A minibinder on the helices of human FAM136A

The starting design was a 73-residue minibinder whose two helices, joined by a loop, lay along the helical surface of the human protein FAM136A. Every structure and binding effect described here was computed rather than measured.

Target sequence: AELQQLRVQEAVESMVKSLERENIRKMQGLMFRCSASCCEDSQASMKQVHQCIERCHVPLAQAQALVTSELEKFQDRLARCTMHCNDKAKDSIDAGSKELQVKQQLDSCVTKCVDDHMHLIPTMTKKMKEALLSIGK

Starting binder: METVEERAQKLYEEIEKSYDEVGEKFEKAVRKLDHFSEEEKEEIIKKFKRLVRNHFREFGKMLAVFIFKELDI

A model of the two together, with the target as the first chain:
């Protein structure tokens, strides 16, 4: 149980680090250059400069919302899977199964949940990176 | 061996530094411009840094997801 939680947390940390280094940081650079360009037009009003800078920050905001949403979806899916495991364990106890047998069945169920969802992380990461590149054009 | 929480804190601080550096770089660039008053430069710098701070807050939400709620196991 605690081992499976650590496996998931470590994988998510690795994914976040990869996305930050490879994609988010580049988008920060684009945001910076875009914002600096807004300031170069000496004919623009202060209102126009502020609005220009606001537009430059939209892609990064979109990227962070995408990553946050995908992580929340992943967490929700995994949580529902493990909740189903706990529901089955409770049903077995209520039906009179021995606690040791139920614990072993619960551990196996949770391990399968984690294994299945860990298989999804590489694909999820790739899709996020592709979406982030599309945003940051 | 580091805990998950300690690793998350290090990542948070690393990313905070990255955002702070972008804000400081922008400030330096604006302060070199000749066509804005000092008051206008301060307004522009404040606007950019506030937007950058908002981006960092959104990253903090990602870290909250990263530090999963306890699974009922």
């Amino acid at each position: 149980a605690e081992l499976q939680q650590l496996r998931v947390q470590e994988a998510v940390e690795s994914m976040v680090k990869s996305l930050e280094r490879e994609n988010i940081r580049k988008m920060q650079g684009l945001m910076f250059r875009c914002s600096a360009s807004c300031c170069e037009d000496s004919q623009a009003s202060m209102k126009q400069v502020h609005q220009c800078i606001e537009r430059c920050h939209v892609p990064l905001a979109q990227a962070q919302a995408l990553v946050t949403s995908e992580l929340e979806k992943f967490q929700d899916r995994l949580a529902r899977c493990t909740m189903h495991c706990n529901d089955k364990a409770k049903d077995s106890i209520d039906a009179g199964s021995k606690e040791l047998q139920v614990k072993q069945q619960l551990d196996s169920c949770v391990t399968k949940c984690v294994d299945d969802h860990m298989h999804l992380i590489p694909t999820m990461t790739k899709k996020m990176k592709e979406a982030l590149l599309s945003i940051g054009k | 061996m580091e805990t998950v929480e300690e690793r998350a804190q290090k990542l948070y601080e690393e990313i905070e530094k990255s955002y702070d550096e972008v804000g400081e770089k922008f400030e330096k660039a604006v302060r070199k411009l000749d066509h804005f008053s000092e008051e206008e430069k301060e307004e522009i710098i404040k606007k950019f840094k506030r937007l950058v701070r908002n981006h960092f807050r959104e990253f903090g939400k990602m870290l909250a997801v990263f530090i999963f709620k306890e699974l009922d196991i």

The binder's first helix ran from Arg7, paired with target Glu10 and Glu13, to Phe26, which rested on target Phe32, Ser35 and Cys39. The loop covered target Cys39 and Met46, and the second helix returned past target His57 and Gln64. Each step altered the best design so far, the incumbent. Residues belong to the binder unless marked as the target's.

The first step put isoleucine in place of Lys25, histidine in place of Glu43, leucine in place of Ile44 and tyrosine in place of Val52. Versus the incumbent, this variant was predicted to be a far weaker binder. Lys25 had rested on target Phe32 and Ile44 on target Met46 and Val49, while the other two only grazed the surface. No reliable pose emerged, so the loss could not be traced to particular contacts.

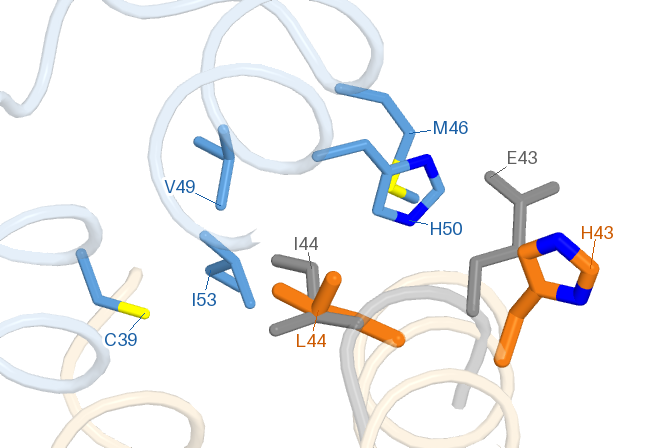
Leucine in place of Ile44 and histidine in place of Glu43 near target Met46, Val49 and His50, with old side chains gray, new ones orange and target residues blue. Throughout, dashed lines are the polar contacts of just the one model drawn; the description keeps to bonds found in a majority of the models.

With tryptophan in place of Phe26, the modelled interface bound worse. The larger ring still met target Phe32, Ser35 and Cys39 and also reached target Ile53, but Leu51 lost its own contact with that residue. The extra bulk may have displaced useful packing.

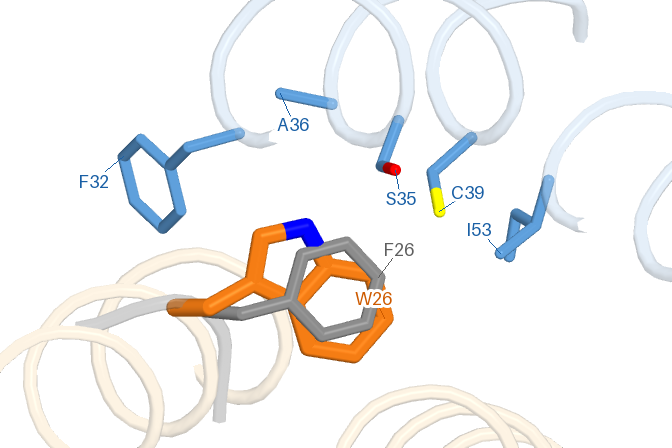
Tryptophan in place of Phe26, beside target Phe32, Ser35, Cys39 and Ile53.

Given asparagine in place of Tyr19, tyrosine in place of Leu33, valine in place of Phe68 and methionine in place of Leu71, the binder was expected to hold the target far more loosely. Asn19 hydrogen-bonded to target Gln28, but lacked the tyrosine's packing there and its bond to target Gln64. New contacts from Tyr33 to target Glu40 and from Met71 to target Val8 and Gln9 did not compensate. Losing the ring at position 19 was a plausible cause, though not isolated.

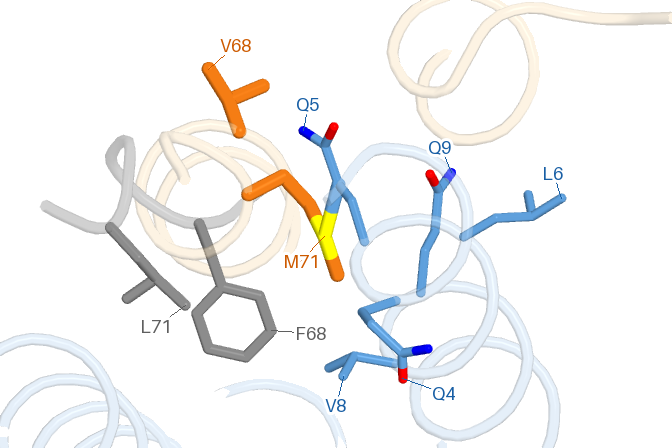
Methionine in place of Leu71 and valine in place of Phe68 near target Gln5, Val8 and Gln9, with the old binder laid onto the new pose.

Next came glutamine in place of His55. This variant was predicted to be the stronger binder and became the incumbent. Glutamine gave up packing on target Met31 and Ala61, but kept a hydrogen bond to target His57 and added one to that residue's backbone. A flexible amide may have suited this polar spot better than a rigid ring.

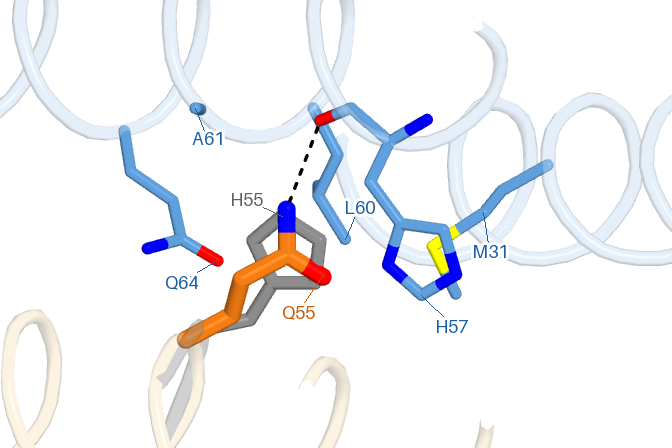
Glutamine in place of His55, among target Met31, His57, Leu60 and Gln64.

For tryptophan in place of Phe59, the computed interface bound about as well, and the incumbent stayed. The ring left target Gln64, Val67 and Thr68 for target Val16 and Ile24, apparently trading one patch for another of similar worth.

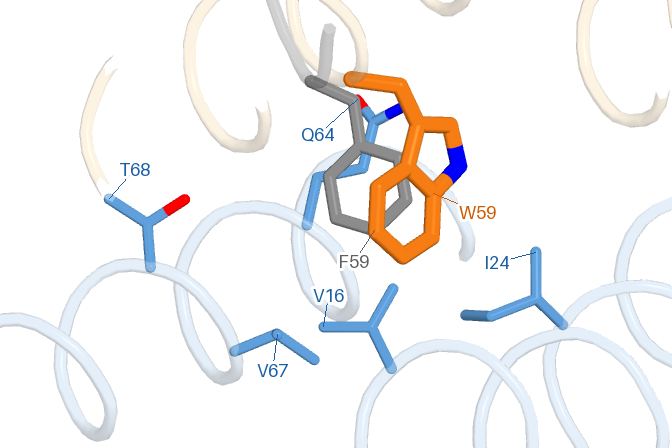
Tryptophan in place of Phe59, with target Val16, Ile24, Gln64 and Val67.

With histidine in place of Val4 and tyrosine in place of Ser18, the binder was predicted to hold the target as before, and neither swap was kept. His4 lay against target Gln9 as valine had. Tyr18 exchanged a hydrogen bond to target Gln28 for packing against target Arg25 and Gln28, perhaps an even trade.

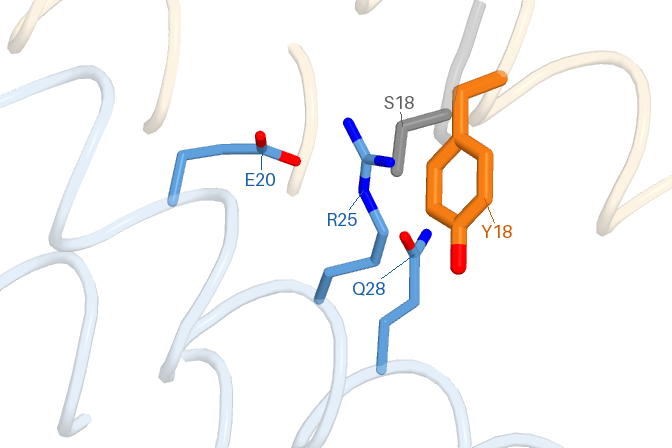
Tyrosine in place of Ser18, near target Glu20, Arg25 and Gln28.

Leucine in place of Ile73 gave what was modelled as an equally good binder, leaving the incumbent unchanged. The terminal residue stayed on target Val110 and picked up target Gln4, Gln5 and Thr82. Elsewhere, Gln55 lost a hydrogen bond to target His57, which may have offset the added packing.

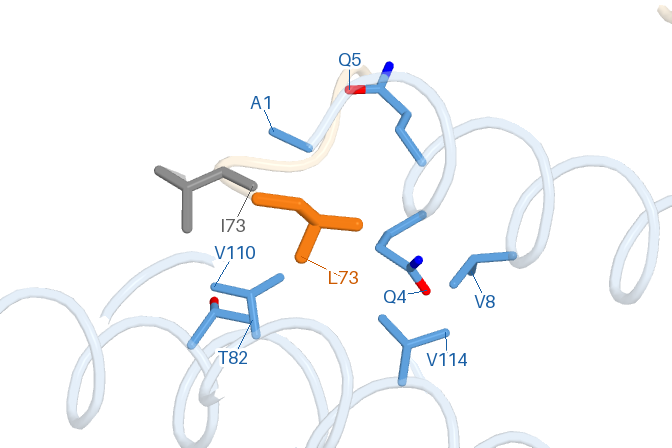
Leucine in place of Ile73, with target Gln4, Gln5, Thr82 and Val110.

For leucine in place of Phe66, the predicted interface probably bound worse, and the swap was set aside. In the incumbent, the ring lay across target Leu71, Glu72 and Gln75. Leucine instead faced target Val12 and Glu13, and the distant salt bridge from Glu14 to target Arg21 disappeared. Any penalty may therefore have come from a wider shift in the fit.

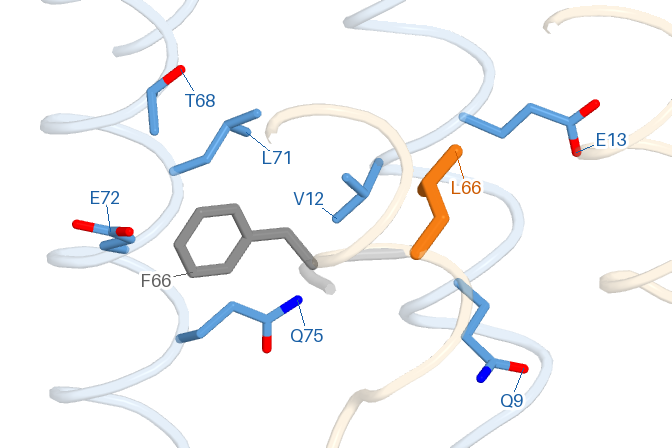
Leucine in place of Phe66, with target Val12, Glu13, Leu71 and Gln75.

Once it carried tyrosine in place of Phe36 and histidine in place of Lys47, the binder was predicted to hold the target more tightly, and both swaps were carried forward. Tyr36, with its added hydroxyl, hydrogen-bonded to the backbone of target Cys39. His47 replaced a salt bridge to target Glu54 with a hydrogen bond, bonded to the backbone of target His50 and touched target Ile53. Either set of new contacts could have supplied the gain.

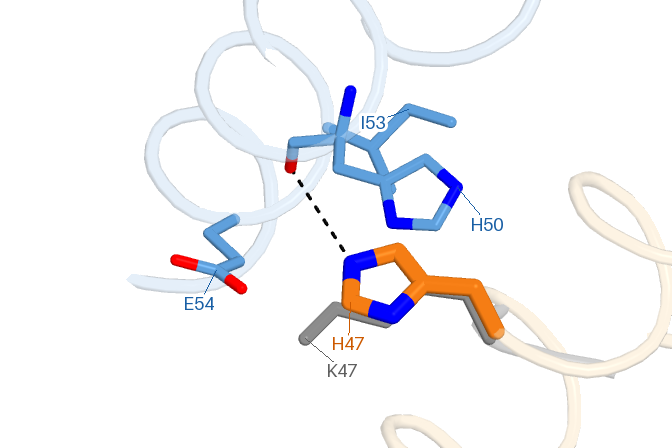
Histidine in place of Lys47, against target His50, Ile53 and Glu54.

The next step put tryptophan in place of Met62, tyrosine in place of Leu63, asparagine in place of Phe66 and threonine in place of Asp72. The variant was computed to be about as good a binder as the incumbent, which stayed. Both new rings reached target Leu71, while Asn66 surrendered the phenylalanine's packing on that same patch. The swaps seemed mostly to redistribute the coverage.

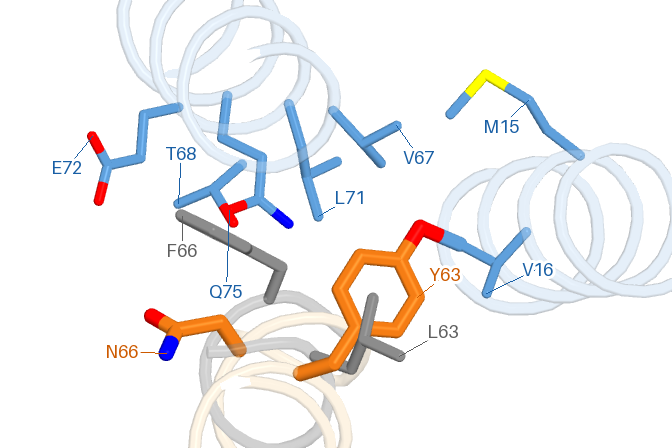
Tyrosine in place of Leu63 and asparagine in place of Phe66, near target Val16, Val67, Leu71 and Gln75.

With glutamate in place of Ala29, tryptophan in place of Phe59, leucine in place of Phe66 and aspartate in place of Glu70, the modelled interface bound better, and this variant became the incumbent. Trp59 now spanned target Ile24, Gln64 and Val67, and Leu66 met target Val12 and Glu13. Asp70 hydrogen-bonded to target Gln75 and touched target Ala79, whereas Glu70 had lacked a lasting partner. Position 29 stayed on target Phe32. Singly, Trp59 had been neutral and Leu66 probably harmful, so their value may have depended on their surroundings, or the other swaps supplied the gain.

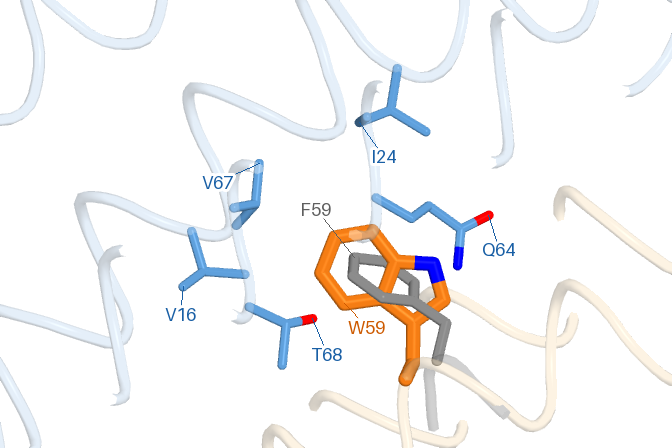
Tryptophan in place of Phe59, among target Ile24, Gln64, Val67 and Thr68.

With lysine in place of His47 and alanine in place of Gly60, the binder was expected to hold the target as before, and the incumbent stood. Lysine restored the salt bridge to target Glu54, and position 60 made no consistent contact in either form. This hinted that Tyr36 had mattered more than His47 earlier, although the background had since changed.

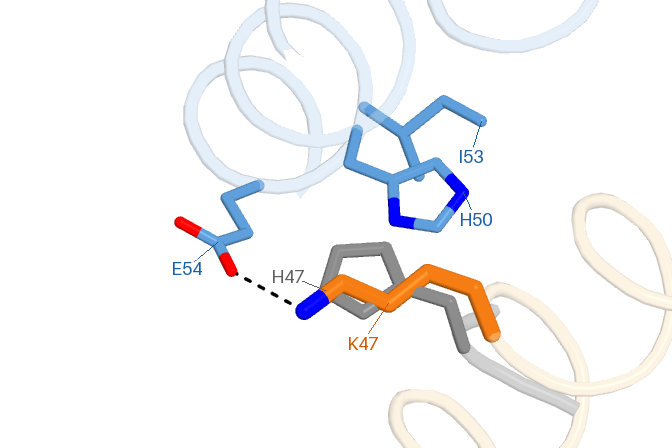
Lysine in place of His47, beside target His50, Ile53 and Glu54.

Another step put arginine in place of Lys25, glutamate in place of Val65, arginine in place of Leu66 and glycine in place of Asp72. The variant was predicted to be an equally good binder and was not kept. Arg66 formed a salt bridge with target Glu72 and hydrogen-bonded to target Gln75, but Glu65 abandoned the valine's packing on those residues and on target Leu71. Polar gains may have balanced the lost packing.

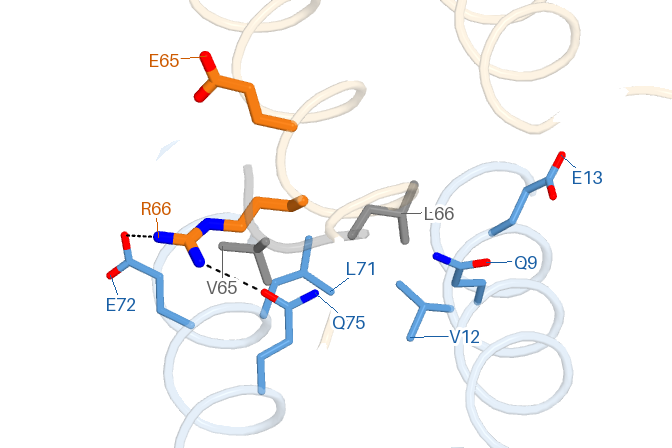
Arginine in place of Leu66 and glutamate in place of Val65, near target Val12, Leu71, Glu72 and Gln75.

For arginine in place of Lys25 alone, the computed interface bound much the same, so lysine stayed. Both side chains lay on target Phe32, suggesting that either long aliphatic stem could cover the ring.

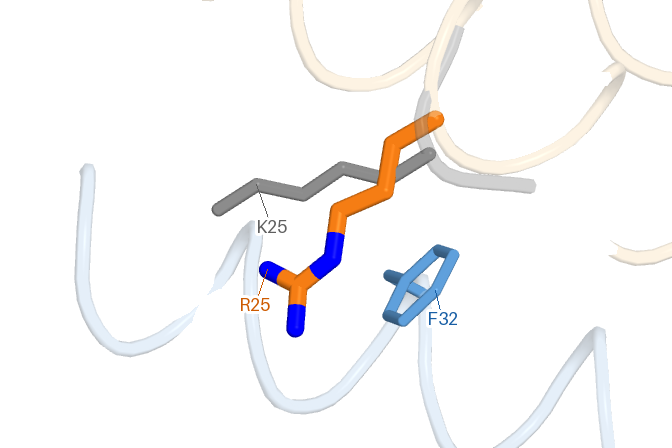
Arginine in place of Lys25, against target Phe32.

Given tyrosine in place of Phe26 and threonine in place of Trp59, the binder was predicted to hold the target far more loosely. Tyr26 hydrogen-bonded to the backbone of target Ser35 but left target Cys39. Thr59 hydrogen-bonded to target Gln64 but no longer covered target Ile24 and Val67. The new bonds appeared to be poor compensation for nonpolar packing, though either swap could have dominated.

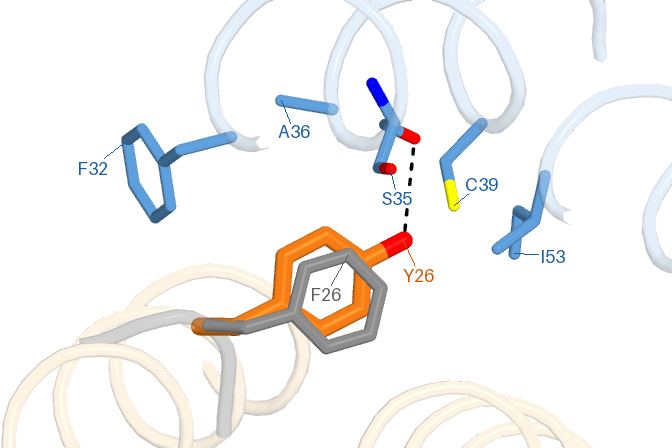
Tyrosine in place of Phe26, with target Phe32, Ser35, Ala36 and Cys39.

Asparagine in place of the binder's Leu71 gave a variant modelled as roughly equal to the incumbent, which was retained. Packing on target Gln5, Leu78, Thr82 and Val114 gave way to a hydrogen bond from the binder's backbone to target Asn86. The contacts did not explain why this cost so little, though the tail may simply have been adaptable.

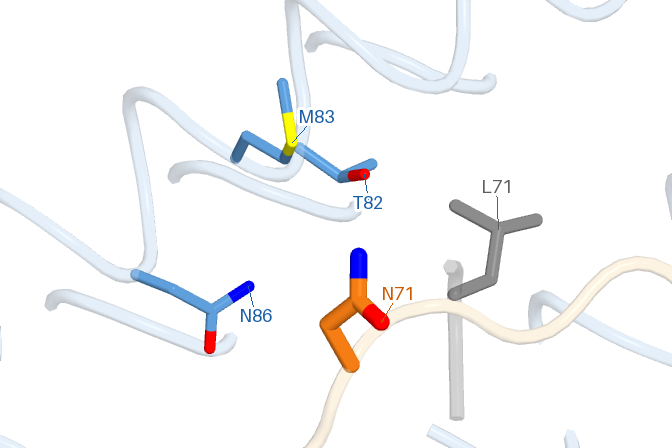
Asparagine in place of Leu71 near target Thr82, Met83 and Asn86, with the old binder laid onto the new pose.

For asparagine in place of Ile73, the predicted interface bound about as well, and isoleucine stayed. The old residue only brushed target Asn86 and the new one target Ala1, so there was presumably little to gain or lose.

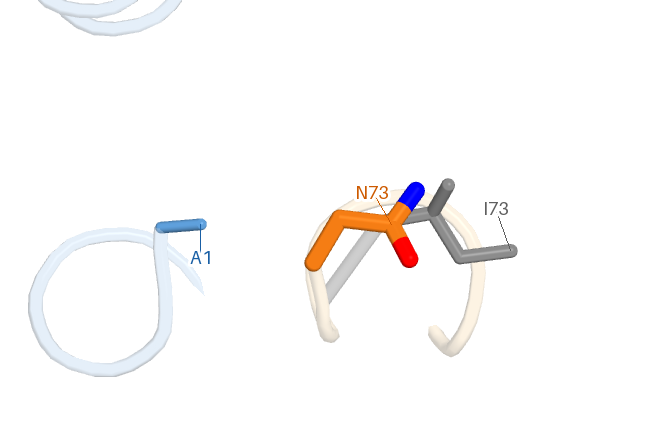
Asparagine in place of Ile73, near target Ala1.

The best design overall carried Glu29, Tyr36, His47, Gln55, Trp59, Leu66 and Asp70. It was predicted to bind far better than the starting design, with a confidently modelled interface.

Final binder: METVEERAQKLYEEIEKSYDEVGEKFEKEVRKLDHYSEEEKEEIIKHFKRLVRNQFREWGKMLAVLIFKDLDI

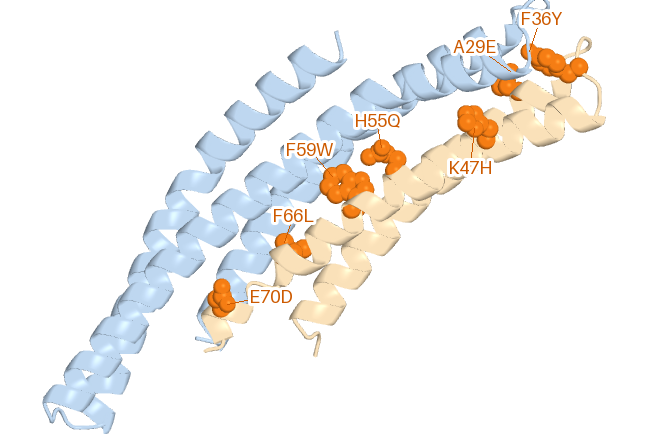
The whole final complex, with the target pale blue, the binder pale orange and the side chains that differ from the start as orange spheres.

Around target Phe32 and Cys39, the predictions favored phenylalanine at binder position 26, where tryptophan did worse and tyrosine belonged to a much poorer pair. Between target His57 and Gln64 they favored glutamine at 55, the only swap to help on its own. Tyr36 and His47, both bonding to target backbone, were favored together, although lysine also appeared to serve at 47. A large aromatic at 59, reaching target Ile24 and Val67, was favored in company with Glu29, Leu66 and Asp70.

The predictions argued against putting small polar residues at 19 or 59, and against changing 25, 43, 44 and 52 together as tried here, though all of this evidence came from combined swaps. They were largely indifferent to lysine or arginine at 25 and to the single swaps at 71 and 73. On the whole, they favored hydrogen bonds added around a well-packed aromatic core over hydrogen bonds gained at its expense.